# An antibody Fv against a bacterial plasmid stabilisation system protein

Target, a bacterial plasmid stabilisation system protein: MYQIRILDEATNELSRLDKTVAKQIAKRITWLAENFDNIRPEPLSANLAGFYKLRVGDYRVVYEVFDTERCLIIHKIGHRREVYR

Starting Fv: VH: QVQLVQSGAEVKKPGSSVKVSCKASGYTFSDYVLSWVRQAPGQGLEWMGRIIPIIGTANYAQKFQGRVTITADKSTSTAYMELSSLRSEDTAVYYCARVLGPRGSLFALGYWGQGTTVTVSS VL: QSVLTQPPSASGTPGQRVTISCSGSSSNSVIFPLNWYQQLPGTAPKLLIYDYSNRPRGVPDRFSGSKSGTSASLAISGLQSEDEADYYCAALDVNLLSLVFGGGIKLTVL

The predicted pose of the binder on its target:
Amino acid sequence: MYQIRILDEATNELSRLDKTVAKQIAKRITWLAENFDNIRPEPLSANLAGFYKLRVGDYRVVYEVFDTERCLIIHKIGHRREVYR
Amino acid sequence: QVQLVQSGAEVKKPGSSVKVSCKASGYTFSDYVLSWVRQAPGQGLEWMGRIIPIIGTANYAQKFQGRVTITADKSTSTAYMELSSLRSEDTAVYYCARVLGPRGSLFALGYWGQGTTVTVSS
Amino acid sequence: QSVLTQPPSASGTPGQRVTISCSGSSSNSVIFPLNWYQQLPGTAPKLLIYDYSNRPRGVPDRFSGSKSGTSASLAISGLQSEDEADYYCAALDVNLLSLVFGGGIKLTVL
Repeated sequence: MYQIRILDEATNELSRLDKTVAKQIAKRITWLAENFDNIRPEPLSANLAGFYKLRVGDYRVVYEVFDTERCLIIHKIGHRREVYR
Repeated sequence: QVQLVQSGAEVKKPGSSVKVSCKASGYTFSDYVLSWVRQAPGQGLEWMGRIIPIIGTANYAQKFQGRVTITADKSTSTAYMELSSLRSEDTAVYYCARVLGPRGSLFALGYWGQGTTVTVSS
Repeated sequence: QSVLTQPPSASGTPGQRVTISCSGSSSNSVIFPLNWYQQLPGTAPKLLIYDYSNRPRGVPDRFSGSKSGTSASLAISGLQSEDEADYYCAALDVNLLSLVFGGGIKLTVL
């Protein structure tokens, strides 16, 4: 099971979302940590090592993986049209 | 061919700021993390921070937090490092460096710029 | 914060095998993977070893890396005069999301 760290920017982004959407995203992040050993994470970009995206409806969670430390670092949370800038 | 070409040498007075550029070519700029590393005369290497261009976020070594700003301009494939409130101890060569690229080498700095000498003197 | 300790200098003669050490100490975490850099006088650093033992393309196989616990070693076999340089180990401190360099070791070829 991976540990989750949510960086300040992502925490602020999550707090500004509709509460129903924020709860869905939080549940998906928890699921990600519990199941990370058994999934094939989707890379943020084809060549960008170590950074991945988690899709939650129209929203995206951008995270960084440290396998040895078993840690997922949440960098950004936002709508798919806005999170990549 | 991956290239990182940095801006020219700077001479600065204490209390001022410096902004060093790093122009990248030979790869898709937004696909790779870029770090800044400095080296004072006769001293070792010191990591300052990194930028993740595709999402535009940076993080910094604790020592430089509050004085350093690292940015990227994807349209020109150029990264910038700005260091403020300069002191004589900030006299150093400043390098930009790109990660090697393969998974598992996220902090392995495989490609380096030529370095930019910044001299801080009154 | 994590600290990587290297001896300040080492020496050898052409053809010898030299081993350079790097020890981690930390109040919070010991950070891996560990990398090695070579810096020739007046030049930018060059990555020699990543993830303890992997050589990037173009690095001769006479350079090898290994680990034991919180320590790592760089071995240079068949020492050559052009190997005279500064050598740095580096590792990630995941708690600070920061790369940490050792103090460097000056290798002299006699």

Fv residues carry the label VH or VL, and unlabelled residues belong to the target. Numbering is sequential along each chain and follows no antibody scheme.

The site lay across several target strands and neighbouring loops. VH gathered around Phe51 and reached toward Leu44 and Lys76, while CDR-H3 and CDR-L3 met over Phe66. Beside these nonpolar contacts, Glu64 formed a salt bridge with VH Arg50. All structures and outcomes here came from computational prediction, and none was measured in an assay.

## Phe66 and the surrounding polar contacts

VH F107V left predicted binding essentially unchanged, and the starting design remained the running best. The phenylalanine had rested against Phe66, which valine only grazed. New contacts from VH Leu106 to Ala49 and from VL Val94 to Cys71 may have compensated.

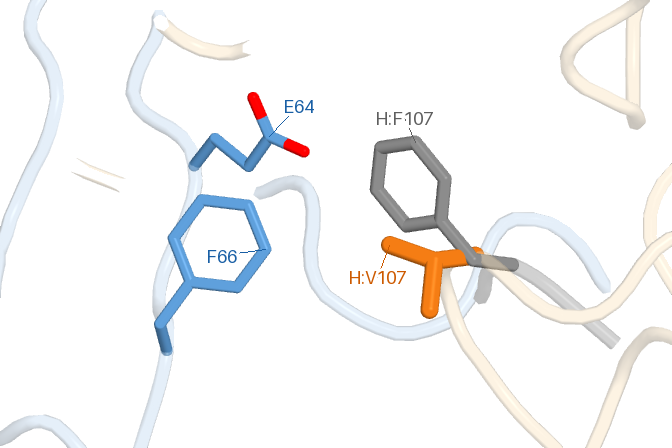
VH F107V near Glu64 and Phe66, with the old side chain gray, the new one orange and target residues blue. Dashes in these pictures mark polar contacts in a single prediction; the description keeps to bonds found in a majority of the models.

VH D31Y + R50N + R103L, together with VL N95H, greatly reduced predicted binding. VH Asp31 had hydrogen-bonded to Ser45 and Asn47, VH Arg50 had paired with Glu64, and VH Arg103 had bonded to Tyr52, while VL Asn95 held Arg5 through its backbone. The variant could not be placed reliably on the target. Losing several polar partners was a plausible cause, but no mutation could be singled out.

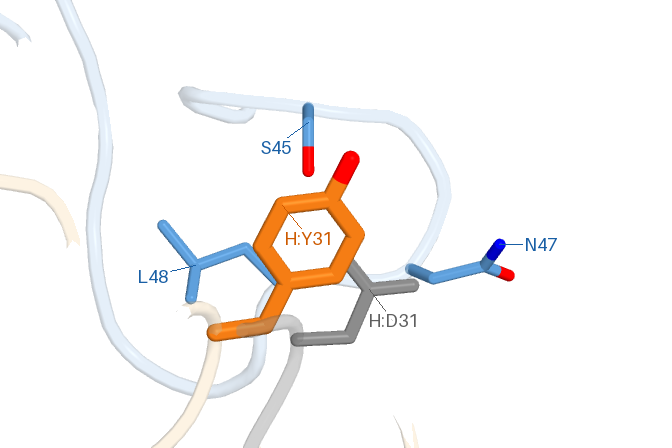
VH D31Y beside Ser45, Asn47 and Leu48.

With VH R50I + VL V94E, the modelled interface deteriorated sharply, and the pose was again uncertain. Isoleucine could not replace the salt bridge to Glu64, and glutamate introduced a negative charge where valine had touched Phe66 and the acidic Glu69. Both this variant and the previous one lacked VH Arg50, which suggested that it mattered, although neither isolated it.

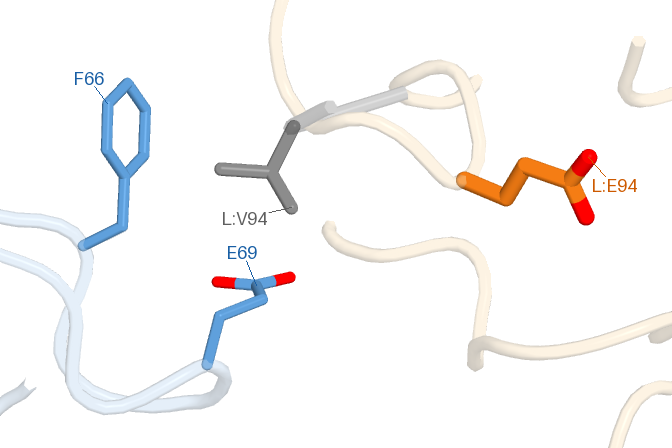
VL V94E, overlaid on the earlier design's pose, near Phe66 and Glu69.

## CDR-H3 beside Gly50 and Val65

VH L106R was predicted to strengthen binding greatly and became the running best. Leucine had lain against Gly50, Phe51 and Glu64. Arginine ran along Ala49 and Gly50 and hydrogen-bonded to the backbone of Gly50 and Val65. Its long chain ends in hydrogen-bond donors suited to backbone carbonyls, a likely source of the gain. Elsewhere, VH Ile55 gained a backbone hydrogen bond to Lys76, and VL Leu97 lost contact with Leu7.

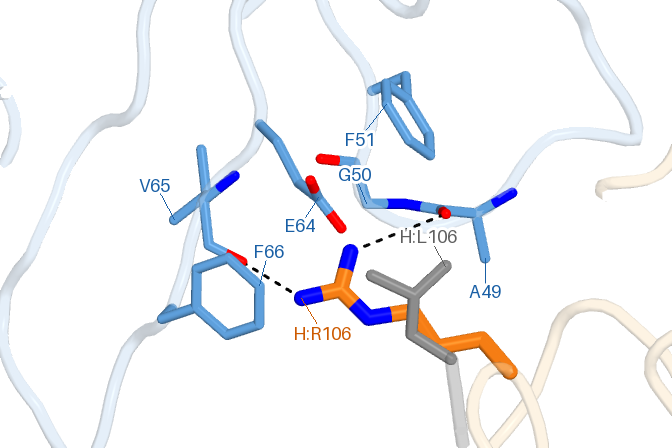
VH L106R among Ala49, Gly50, Phe51, Glu64, Val65 and Phe66.

VH R106I was predicted to destabilize the complex severely. Isoleucine leaned on Phe66, but its side chain could not bond to the target backbone. VH Ile52 also lost His75, and VH Ile55 lost its bond to Lys76. Added packing on Lys76 and Leu7 apparently did not make up the difference.

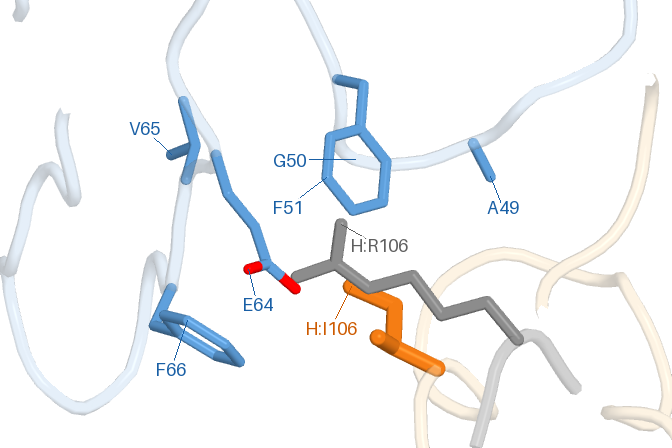
VH R106I with Gly50, Val65 and Phe66 nearby.

VH R106V reduced predicted binding, though less severely. Valine touched Phe51 and likewise gave up the bonds to Gly50 and Val65. Arginine had now outperformed three aliphatic residues, which pointed to its polar tip and reach as the useful features.

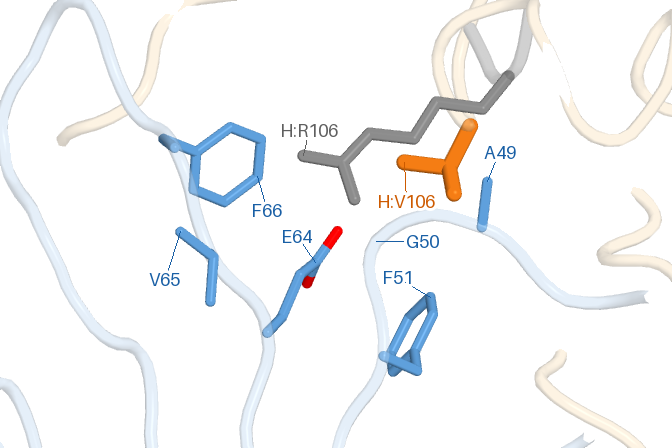
VH R106V with Gly50, Phe51 and Val65 nearby.

## The CDR-H2 and CDR-L3 flanks

VH I52V + I54S was predicted to weaken binding. VH Val52 kept Phe51 but no longer reached His75, which the isoleucine touched in the running best. VH Ser54 gave up packing against Leu44 and merely brushed Leu48 and Tyr84. VH Thr57 gained contacts with His75 and Lys76, but hydrogen bonds from VH Asp31 and VH Ile55 were lost. The smaller side chains probably covered this surface less well.

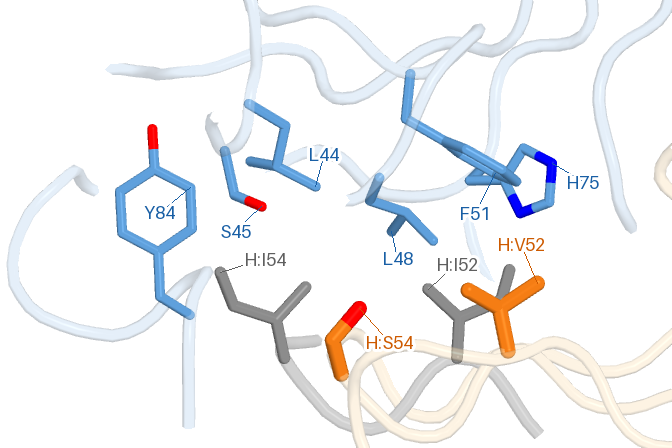
VH I52V + I54S facing Leu44, Leu48, Phe51, His75 and Tyr84.

VH S30T + VL V94F improved predicted binding, and both mutations were carried forward. VL Phe94 kept the backbone bond to Arg5 and the contacts with Phe66 and Glu69, while extending to Cys71 and Ile73. VL Leu97 regained Leu7, although VH Ile55 lost its bond to Lys76. VH Thr30 only skimmed Leu48, where serine had made no lasting contact. The broad aromatic ring was therefore the likelier contributor, but it was not tested alone.

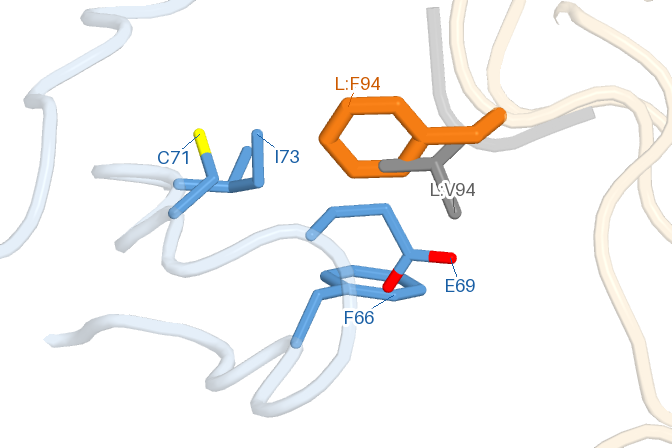
VL V94F against Phe66, Glu69, Cys71 and Ile73.

VH T57V + P102A + G104E, together with VL N95S, was predicted to stabilize the complex and became the running best. VH Val57 settled against Lys76, which threonine had only grazed, and the VH Ile55 bond returned. Lysine's methylene chain can offer valine a nonpolar surface. Little else shifted: VH position 102 still brushed Ala49, VH position 104 had no steady partner, and VL Ser95 preserved the backbone bond to Arg5. The individual contributions remained unresolved.

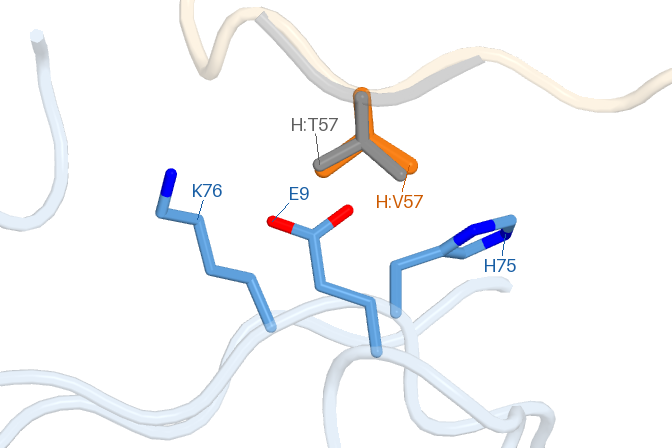
VH T57V near Glu9, His75 and Lys76.

## The rim near Leu48 and Glu9

Predicted binding was about the same with VH Y32N, which was not retained. Tyrosine had lightly touched Asn47 and Leu48, and asparagine stayed just within reach of Leu48. The ring apparently contributed little.

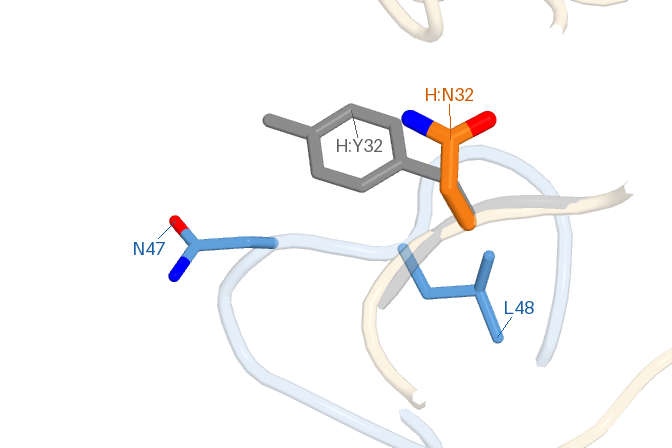
VH Y32N beside Asn47 and Leu48.

VH V57R also left predicted binding unchanged, so valine stayed. Arginine formed salt bridges with Glu9 and Glu13 and bonded to the His75 backbone, but it brought its positive charge close to Lys76. Repulsion and the cost of removing water from charged groups may have cancelled the new attractions.

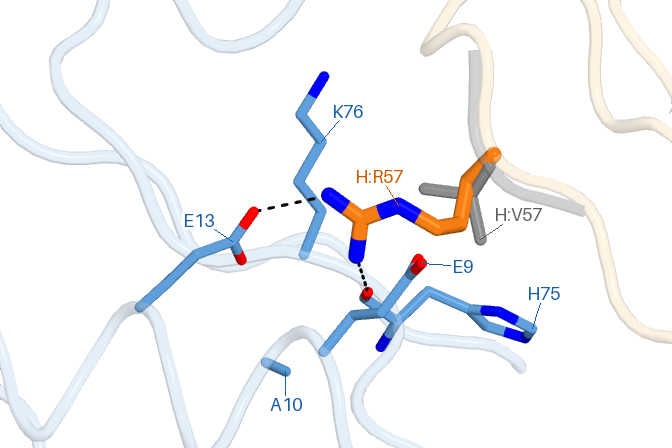
VH V57R among Glu9, Glu13, His75 and Lys76.

## Around Glu64 and His75

The modelled interface deteriorated with VH G101F + R106S. In the running best, VH Arg106 by now formed a salt bridge with Glu64 alongside its bond to Val65, and VH Gly101 skimmed Asn47 and Ala49. Neither replacement held a steady contact, although VH Ala102 gained a backbone bond with Ala49. The result fitted the earlier losses of this arginine, but replacing a flexible glycine may also have been costly.

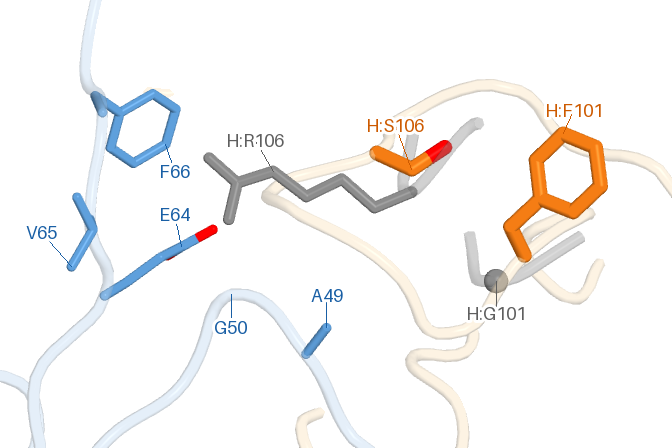
VH G101F + R106S near Ala49, Gly50, Glu64 and Val65.

VH T28S + I52V + V57K + R106L reduced predicted binding. VH Leu106 touched Ala49 but lacked the polar links to Glu64 and Val65. VH Val52 again lost His75, and VH Ile55 lost Val62 and its bond to Lys76. VH Lys57 added contact with Glu9 and a hydrogen bond to His75, while VH position 28 remained without a partner. Earlier variants made the missing arginine a likely cause.

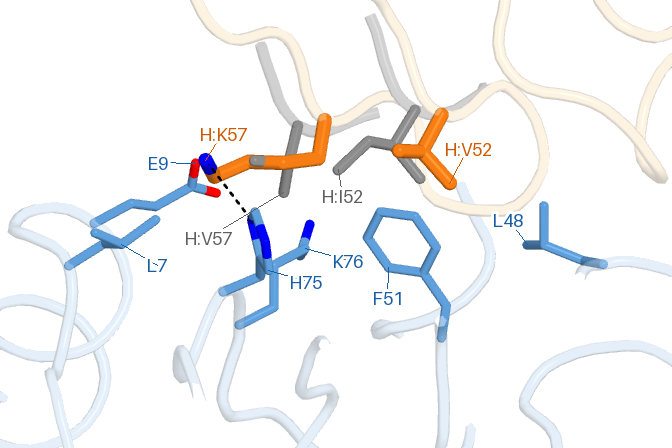
VH I52V + V57K with Glu9, Phe51, His75 and Lys76.

## The patches at Leu7 and Leu44

VH G56A + N59S, together with VL L92N + L97V, was predicted to weaken binding greatly. Both VL leucines had pressed on Phe66, and VL Leu97 also on Leu7. VL Asn92 scarcely reached Phe66, and VL Val97 made no steady contact. The VH mutations removed only glancing contacts with Arg85, Leu7 and His75. Lost nonpolar packing around Phe66 was the simplest explanation, though an altered CDR-H2 shape could not be excluded.

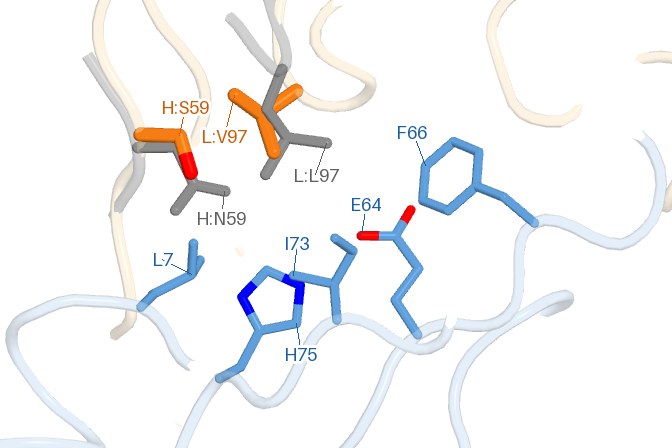
VL L97V and VH N59S near Leu7, Phe66, Ile73 and His75.

VH I54N + N59M was predicted to destabilize the complex. VH Ile54 had spanned Leu44 and Tyr84 in the running best, whereas asparagine kept only Leu44. VH Met59 made firmer contact with Leu7, and VL Leu97 reached Ile73. As with the earlier serine, a polar residue at VH position 54 accompanied a loss, suggesting a nonpolar preference.

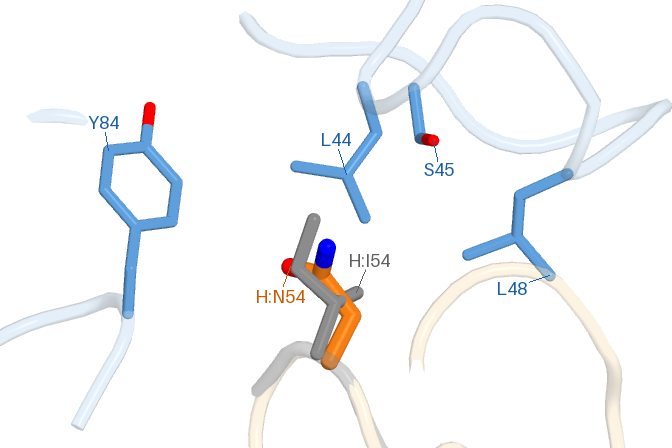
VH I54N beside Leu44, Ser45, Leu48 and Tyr84.

## The interface as a whole

The overall best design combined VH S30T + T57V + P102A + G104E + L106R with VL V94F + N95S. Its predicted binding was greatly improved over the start, and its interface was modelled with confidence.

Final Fv: VH: QVQLVQSGAEVKKPGSSVKVSCKASGYTFTDYVLSWVRQAPGQGLEWMGRIIPIIGVANYAQKFQGRVTITADKSTSTAYMELSSLRSEDTAVYYCARVLGARESRFALGYWGQGTTVTVSS VL: QSVLTQPPSASGTPGQRVTISCSGSSSNSVIFPLNWYQQLPGTAPKLLIYDYSNRPRGVPDRFSGSKSGTSASLAISGLQSEDEADYYCAALDFSLLSLVFGGGIKLTVL

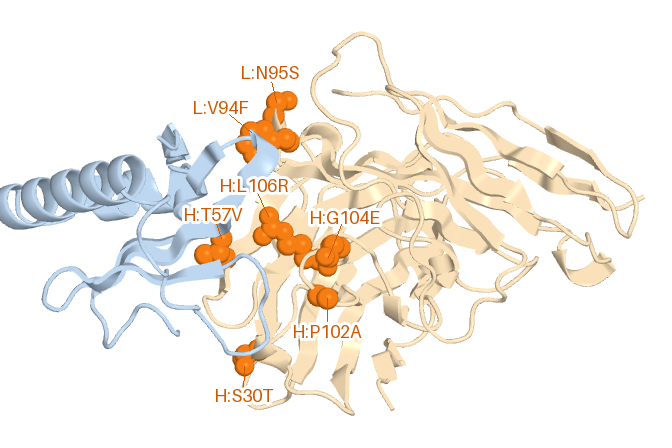
The final complex, with the target pale blue, the Fv pale orange and side chains that differ from the start as orange spheres.

The predictions most clearly favored arginine at VH position 106, where it reached Glu64 and the Val65 backbone. With less certainty, because mutations came in groups, they favored VH Arg50 opposite Glu64, an aromatic VL Phe94 over Cys71 and Ile73, and VL Leu92 and VL Leu97 around Phe66. In CDR-H2, they favored nonpolar coverage: VH Ile52 on Phe51 and His75, and VH Ile54 on Leu44 and Tyr84.

The changes to avoid were aliphatic residues at VH position 106 and, probably, removal of VH Arg50 or smaller or polar replacements for those leucines and isoleucines. VH positions 32, 57 and 107 each tolerated a substitution, and extra salt bridges beside Lys76 brought no predicted gain.